The target was a bacterial PTS EIIA type-2 domain-containing protein, with the sequence: MKIIDYLKEERIVLSLKSHTKIEAIKELATLLKDAEEITNFDVFLQDVYERENLGSTGIGNGVAIPHARSEAVKDFVIAFGRSVEGVDFNSLDGQPVKLIFLMGTHREKKLNSYLEILAHLTRLLKQQFFREALLKAPTPSAIIEEFKKIEG

The starting design was a 68-residue minibinder, with the sequence: SAVYSEAFLRLFDRVRRLGAEKAEELGVDPETFSQLFIMFFFQFGDDDADDAEIEEIYEEFMAYARRQ

A model of the two together, with the target as the first chain:
């Protein structure tokens, strides 16, 4: 499963307005509010908050992957946000986050697929050249092209 | 899974199995534990890690988790 198969331009924001973790998660989730994959926006958002409270998804190097397995998600959704100034996520390396990927899947069907995607996305974002490309991308379509290049 | 390399899928499966084993030993929720450990491993571990290296990263993860 490739991230590029699920990442859509309308679910990319290149300059998040939010300055806190809670606000940033909500701003990103709002990009998904009318997605047909989301059957209950408030439940999805709450599930993401509850997951984040169990342990930060700020994995280091300016990256966070807030996520939930939720009854409110029919299949698989992903949104991407970039923060110019950075957002405090209580990250593993103590650094503010500038690249935020919000992910969701249905609770019952996708645990191993979900874990594989988390592992895959984390491995891609470990690579400095990819993070720099995402930080410099001028448009949502440029973000899509960077994923096309790295996922082959 | 046909989109991911065989090497990645084998590494993922080894990391996932270790995480599940450790969650059982610790008596903690395996879903959250596995998510946190898998994300930690794929951020800090090497793509060609052997089992000893995976266990090394696991001990680093536990050291971090205990400080929280």
């Amino acid at each position: 499963m490739k991230i590029i198969d699920y990442l859509k331009e309308e679910r990319i924001v290149l300059s998040l307005k939010s300055h806190t973790k809670i606000e940033a998660i909500k701003e990103l989730a709002t990009l998904l509010k009318d997605a047909e994959e989301i059957t209950n926006f408030d439940v999805f958002l709450q599930d993401v908050y509850e997951r984040e409270n169990l342990g930060s998804t700020g994995i280091g190097n300016g990256v966070a992957i807030p996520h939930a397995r939720s009854e409110a998600v029919k299949d698989f959704v992903i949104a991407f946000g970039r923060s110019v100034e950075g957002v405090d996520f209580n990250s593993l390396d103590g650094q503010p986050v500038k690249l935020i990927f919000l992910m969701g899947t249905h609770r019952e069907k996708k645990l191993n697929s979900y874990l594989e995607i988390l592992a895959h996305l984390t491995r891609l974002l470990k690579q400095q050249f990819f993070r720099e490309a995402l930080l410099k991308a001028p448009t949502p379509s440029a973000i899509i092209e960077e994923f096309k290049k790295i996922e082959g | 899974s046909a989109v991911y390399s065989e090497a990645f899928l084998r590494l993922f499966d080894r990391v996932r199995r270790l995480g599940a084993e450790k969650a059982e030993e610790l008596g903690v929720d395996p879903e959250t534990f596995s998510q946190l450990f898998i994300m930690f491993f794929f951020q800090f571990g090497d793509d060609d890690a052997d089992d000893a290296e995976i266990e090394e990263i696991y001990e680093e993860f536990m050291a971090y988790a205990r400080r929280q």

The site combined a hydrophobic patch around target Ile59, Ile65 and His67 with a helical face bearing Leu115, Ala119 and Thr122. Target Arg51, Arg69, Arg123 and Lys126 added positive charge. The binder laid its second helix across this surface, while its first helix met the helical face and its third reached target Leu92. All structures and binding outcomes here were computed, and none was measured.

## Candidate 1: Met39 to Ile

Predicted affinity stayed about the same when binder methionine 39 was changed to isoleucine. From the second helix, methionine had rested against target Thr57, Ile59, Ile65 and His67, whereas the shorter, branched isoleucine kept only Ile59. The lost contacts carried no evident cost, and the starting design remained the running best.

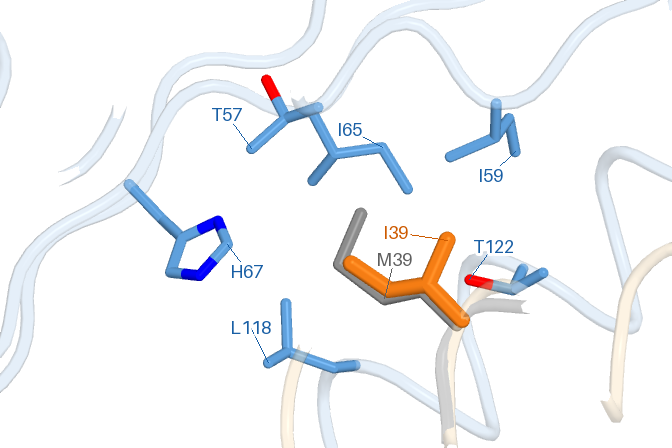
Binder Met39 (gray) to isoleucine (orange), with target residues including Ile59, Ile65 and His67 in blue. Throughout, dashed lines are the polar contacts of just the one model drawn; the text counts only contacts that most of the models share.

## Candidate 2: Ile38 to Val

With isoleucine 38 changed to valine, the design was predicted to be an equivalent binder. This second-helix position gave up target Leu115 but still touched Ala119, suggesting that a smaller hydrophobic group sufficed. The substitution was not kept.

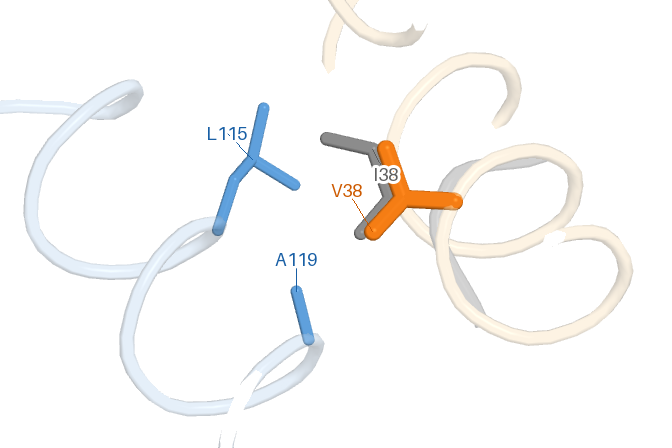
Binder Ile38 to valine, beside target Leu115 and Ala119.

## Candidate 3: Asp47 to Tyr

Changing aspartate 47 to tyrosine left the running best as by far the better predicted binder. The aspartate, in the loop after the second helix, had only grazed target Arg123. The variant could not be placed reliably on the target, so no contact explained the result, although removing a negative charge near basic residues may have mattered.

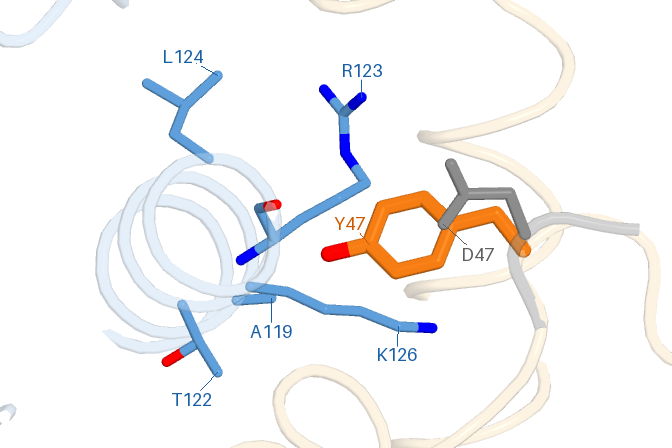
Binder Asp47 to tyrosine, overlaid on the earlier design's pose near target Arg123 and Lys126.

## Candidate 4: Ile38 to Ser

The modelled complex with isoleucine 38 changed to serine was likely looser than that of the running best. The small polar serine held neither target Leu115 nor Ala119. Binder Phe8, Phe42 and Phe44 also lost contacts, although binder Tyr64 gained hydrogen bonds to the target backbone. Taken with the valine result, this suggested that position 38 needed some hydrophobic bulk, and isoleucine stayed.

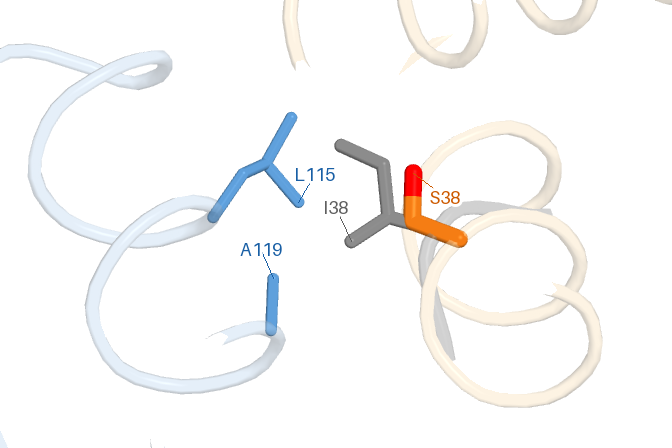
Binder Ile38 to serine, beside target Leu115 and Ala119.

## Candidate 5: Leu36 to Gln

Changing leucine 36 to glutamine pushed predicted binding sharply upward. Leucine, on the second helix, had lain against target Gly55, while glutamine only brushed Arg51, Leu54 and Gly55. Elsewhere, binder Met39 gained contact with target Leu118, and binder Val3 with target Glu151. These small shifts hardly explained so large an effect, but an amide may have suited the nearby arginine and loop backbone better than a hydrocarbon did. This candidate became the running best.

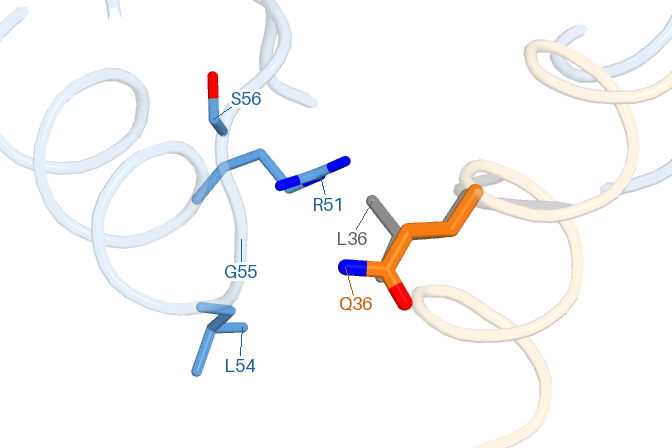
Binder Leu36 to glutamine, near target Arg51, Leu54, Gly55 and Ser56.

## Candidate 6: Gln43 to Met

The substitution of glutamine 43 to methionine appeared beneficial to predicted binding. Near the end of the second helix, glutamine had made only glancing contacts. Methionine settled among target Ile59, Asn61, Val63, Thr122, Leu125 and Lys126, probably because a flexible nonpolar chain fitted this partly hydrophobic pocket. Binder Gln36 also gained a hydrogen bond to target Arg51. Met43 was carried forward alongside Gln36.

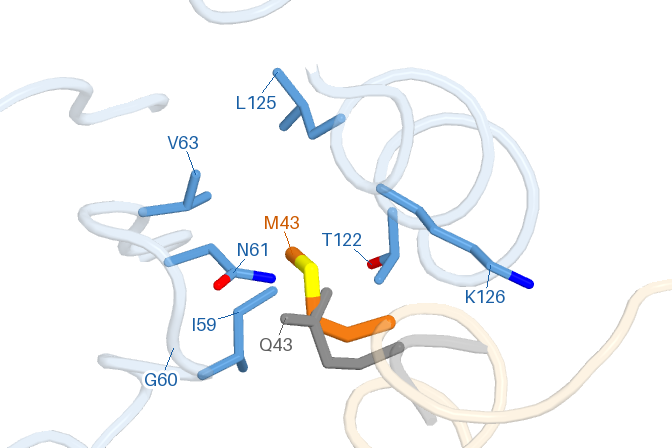
Binder Gln43 to methionine, among target Ile59, Val63, Thr122 and Leu125.

## Candidate 7: Glu31 to Asp

Predicted affinity went down for the glutamate 31 to aspartate variant. Early in the second helix, glutamate had formed a salt bridge with target Arg69 and leaned against both Arg69 and Leu111. Aspartate, one methylene shorter, preserved the salt bridge but lost the packing. Charge alone seemed insufficient, and glutamate was retained.

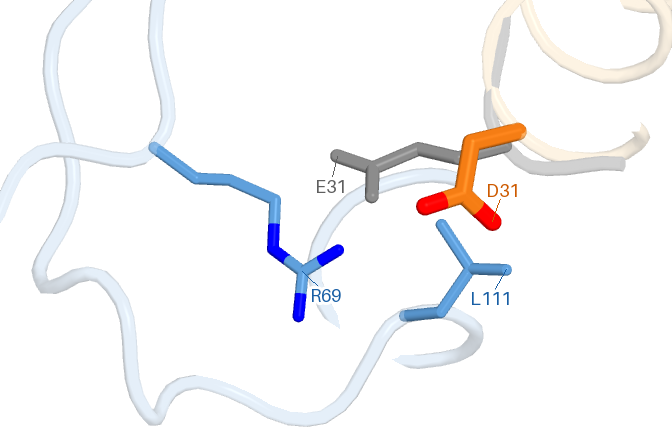
Binder Glu31 to aspartate, beside target Arg69 and Leu111.

## Candidate 8: Leu9 to Tyr

With leucine 9 changed to tyrosine, the design was expected to bind about as well as the running best. Either side chain touched target Glu116 from the first helix, while binder Tyr4 and Gln36 lost some packing in the variant. The aromatic ring offered no apparent advantage and was not adopted.

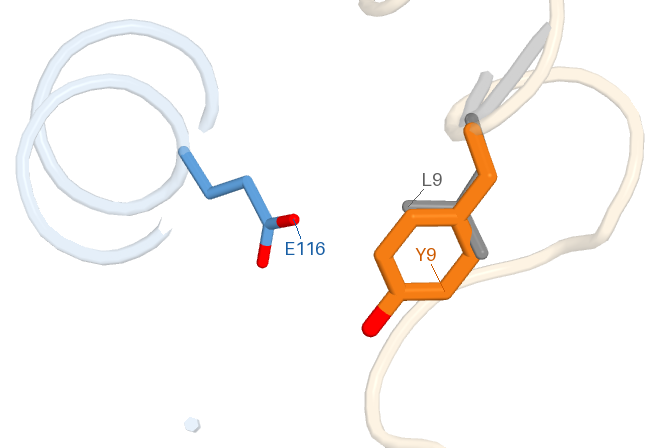
Binder Leu9 to tyrosine, beside target Glu116.

## Candidate 9: Met39 to Tyr and Phe40 to Trp

Changing methionine 39 to tyrosine and phenylalanine 40 to tryptophan left the running best far ahead in predicted binding. Tyrosine kept the contacts with target Ile59, His67 and Leu118, added Thr57 and Ile65, and hydrogen-bonded to His67 and the Ile65 backbone. Tryptophan, like phenylalanine, met target Leu92. However, binder Ser34, Gln35 and Met43 lost packing, perhaps because the added bulk disturbed the seating of the second helix. This pair alone could not show which substitution was responsible.

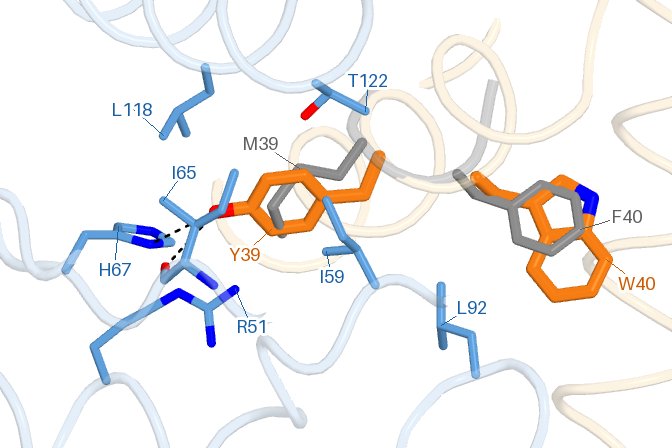
Binder Met39 to tyrosine and Phe40 to tryptophan, near target Ile65, His67 and Leu92.

## Candidate 10: Met39 to Leu

The complex with methionine 39 changed to leucine was predicted to be looser. Leucine retained target Ile59 and Leu118 but lost His67, and its branched shape may have fitted less well. Isoleucine had also lost His67 without penalty, though in the starting design, so that contact was not a full explanation. Methionine stayed.

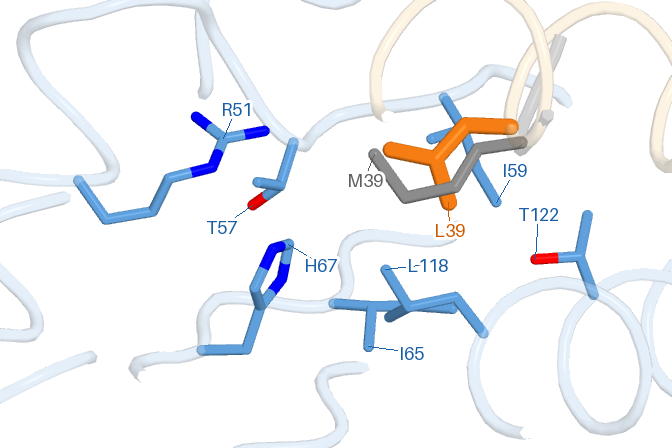
Binder Met39 to leucine, near target Ile59, His67 and Leu118.

## Candidate 11: Glu31 to Val

Changing glutamate 31 to valine pushed computed binding downward. Valine still touched target Leu111 but lost both the salt bridge and the packing with Arg69. Aspartate had lacked the reach and valine also lacked the charge, so the position appeared to need both. The running best was unchanged.

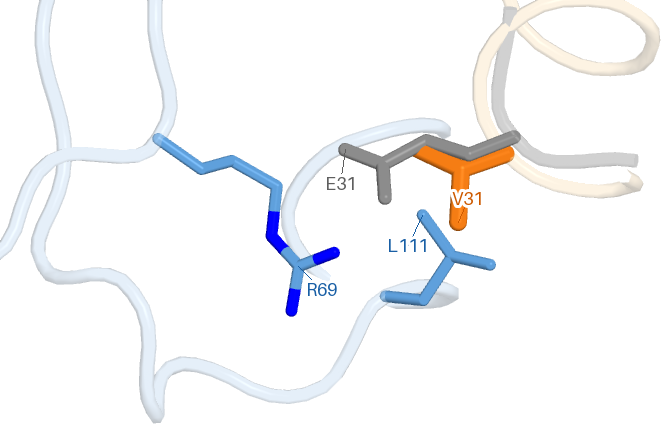
Binder Glu31 to valine, beside target Arg69 and Leu111.

## Candidate 12: Ser1 to Trp and Arg16 to Leu

Together, serine 1 to tryptophan and arginine 16 to leucine appeared detrimental to predicted binding. Neither residue at the binder's amino terminus made lasting contact with the target. On the first helix, arginine had lain along target Asn112 and Leu115, which leucine scarcely reached, and binder Phe8 also lost target His120. Position 16 was a plausible cause, but the substitutions were not separated, and both were dropped.

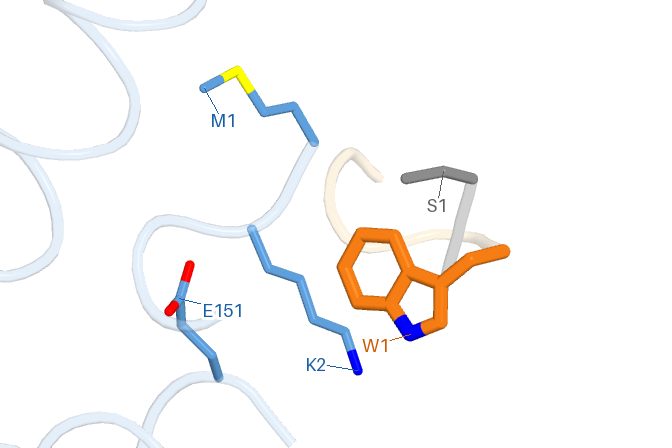
Binder Ser1 to tryptophan, with target Met1, Lys2 and Glu151.

## Candidate 13: Phe8 to Arg

Predicted affinity fell steeply for the phenylalanine 8 to arginine variant. From the first helix, the ring had covered target Ala119, His120 and Arg123. Arginine kept only Arg123, bringing like charges together, and the salt bridge from binder Asp47 to target Lys126 disappeared. Repulsion and lost packing probably both contributed, and phenylalanine was kept.

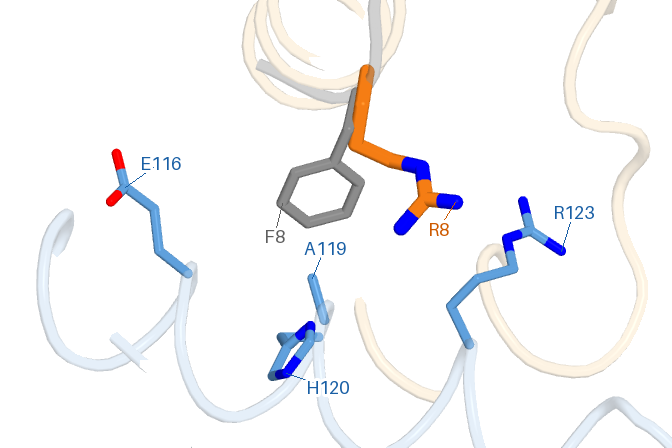
Binder Phe8 to arginine, near target Ala119, His120 and Arg123.

## Candidate 14: Met39 to Tyr

With methionine 39 changed to tyrosine on its own, the design was predicted to be a far inferior binder. Tyrosine added contact with target Thr57 and a hydrogen bond to His67, but binder Gln35 lost its packing against target Arg51, and binder Gln36 its hydrogen bond to that residue. Tyrosine thus incurred a large penalty without binder Trp40, possibly by displacing its neighbors, and was set aside.

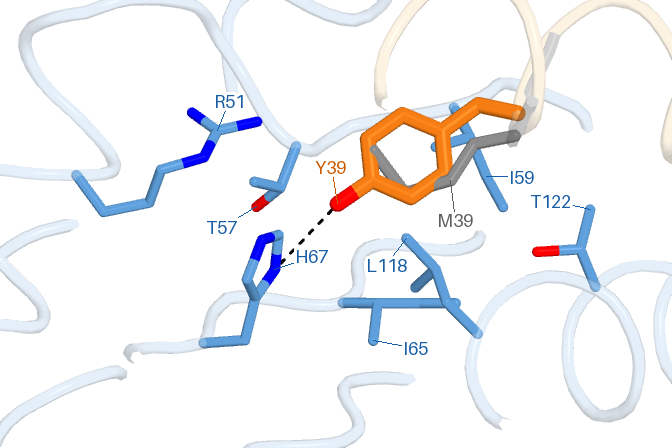
Binder Met39 to tyrosine, near target Arg51, Thr57 and His67.

## Candidate 15: Arg16 to His and Met39 to Leu

After arginine 16 was changed to histidine and methionine 39 to leucine, the running best remained the better predicted binder. Histidine kept target Leu115 but lost Asn112, and leucine again lost target His67. Binder Asp13 also came close to the like charge of target Glu116. Since Leu39 alone had been unfavorable, the effect of histidine remained uncertain.

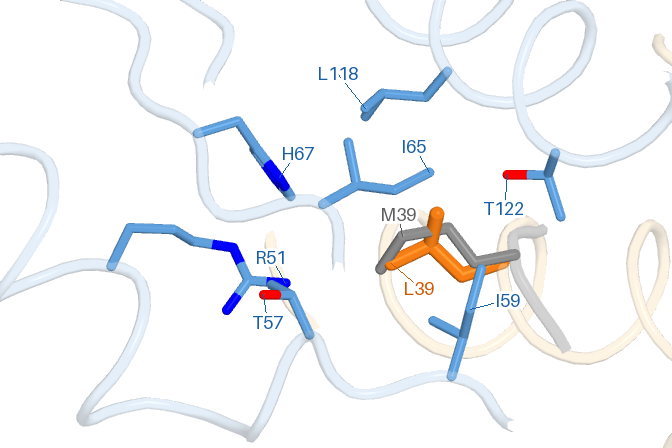
Binder Met39 to leucine, with target Ile59, His67 and Leu118.

## Candidate 16: Gln35 to Ser and Tyr64 to Ala

The modelled complex bearing glutamine 35 to serine and tyrosine 64 to alanine was likely tighter than that of the running best. On the second helix, serine kept the hydrogen bond to target Arg51 but gave up His67, Leu115 and Leu118. On the third, alanine still touched target Leu92 but lost the hydrogen bonds to the Ser91 and Leu92 backbone. Meanwhile, binder Thr32, Ile38 and Phe44 gained contact with target Arg51, Leu115 and Gly60, respectively. Smaller side chains may have let the binder settle more comfortably, though neither substitution could be credited alone. Both were carried forward.

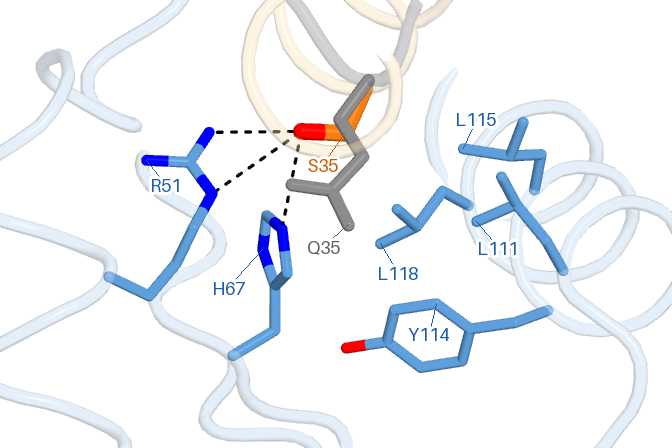
Binder Gln35 to serine, near target Arg51, His67, Leu115 and Leu118.

## Candidate 17: Met39 to Phe and Phe40 to Trp

Changing methionine 39 to phenylalanine and phenylalanine 40 to tryptophan pushed predicted binding downward. Both new side chains touched the same target residues as their predecessors, but binder Glu31 lost its packing against target Arg69, and binder Ala64 lost target Leu92. Excess bulk was again a possible cause, although neither substitution was isolated. Neither was kept.

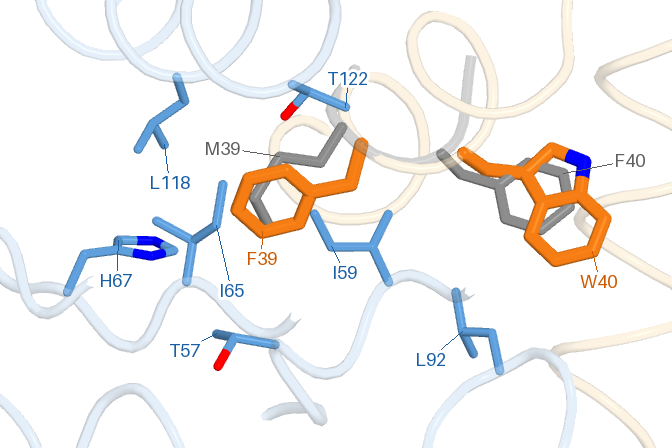
Binder Met39 to phenylalanine and Phe40 to tryptophan, near target Ile59, His67 and Leu92.

## The resulting design

Candidate 16 was the best overall. It carried Ser35, Gln36, Met43 and Ala64, had a confidently modelled interface, and was predicted to bind far better than the start.

Its sequence was: SAVYSEAFLRLFDRVRRLGAEKAEELGVDPETFSSQFIMFFFMFGDDDADDAEIEEIYEEFMAAARRQ

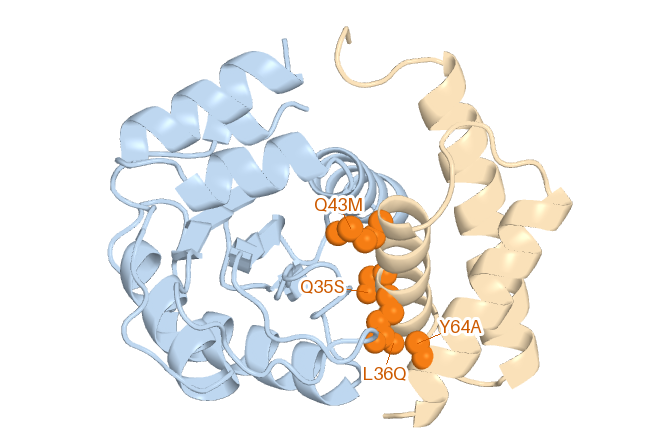
The whole final complex, with the target pale blue, the binder pale orange and side chains that differ from the start as orange spheres.

The predictions favored a nonpolar center on the binder's second helix, with flexible methionines at 39 and 43 against the patch around target Ile59, and isoleucine or valine at 38. Binder Phe8, Phe12 and Phe42 covered the helical face around target Ala119, while binder Phe40 met target Leu92.

Around that center, they favored polar binder residues: glutamate at 31 to reach target Arg69 and Leu111, glutamine at 36, which finally hydrogen-bonded to the target Ser56 backbone, and aspartate at 47 to pair with target Lys126. Small residues at binder positions 35 and 64 were favored as a pair.

The predictions disfavored tyrosine or leucine at binder position 39, enlarging 39 and 40 together, serine at 38, shorter side chains at 31, tyrosine at 47, and arginine at 8 beside target Arg123.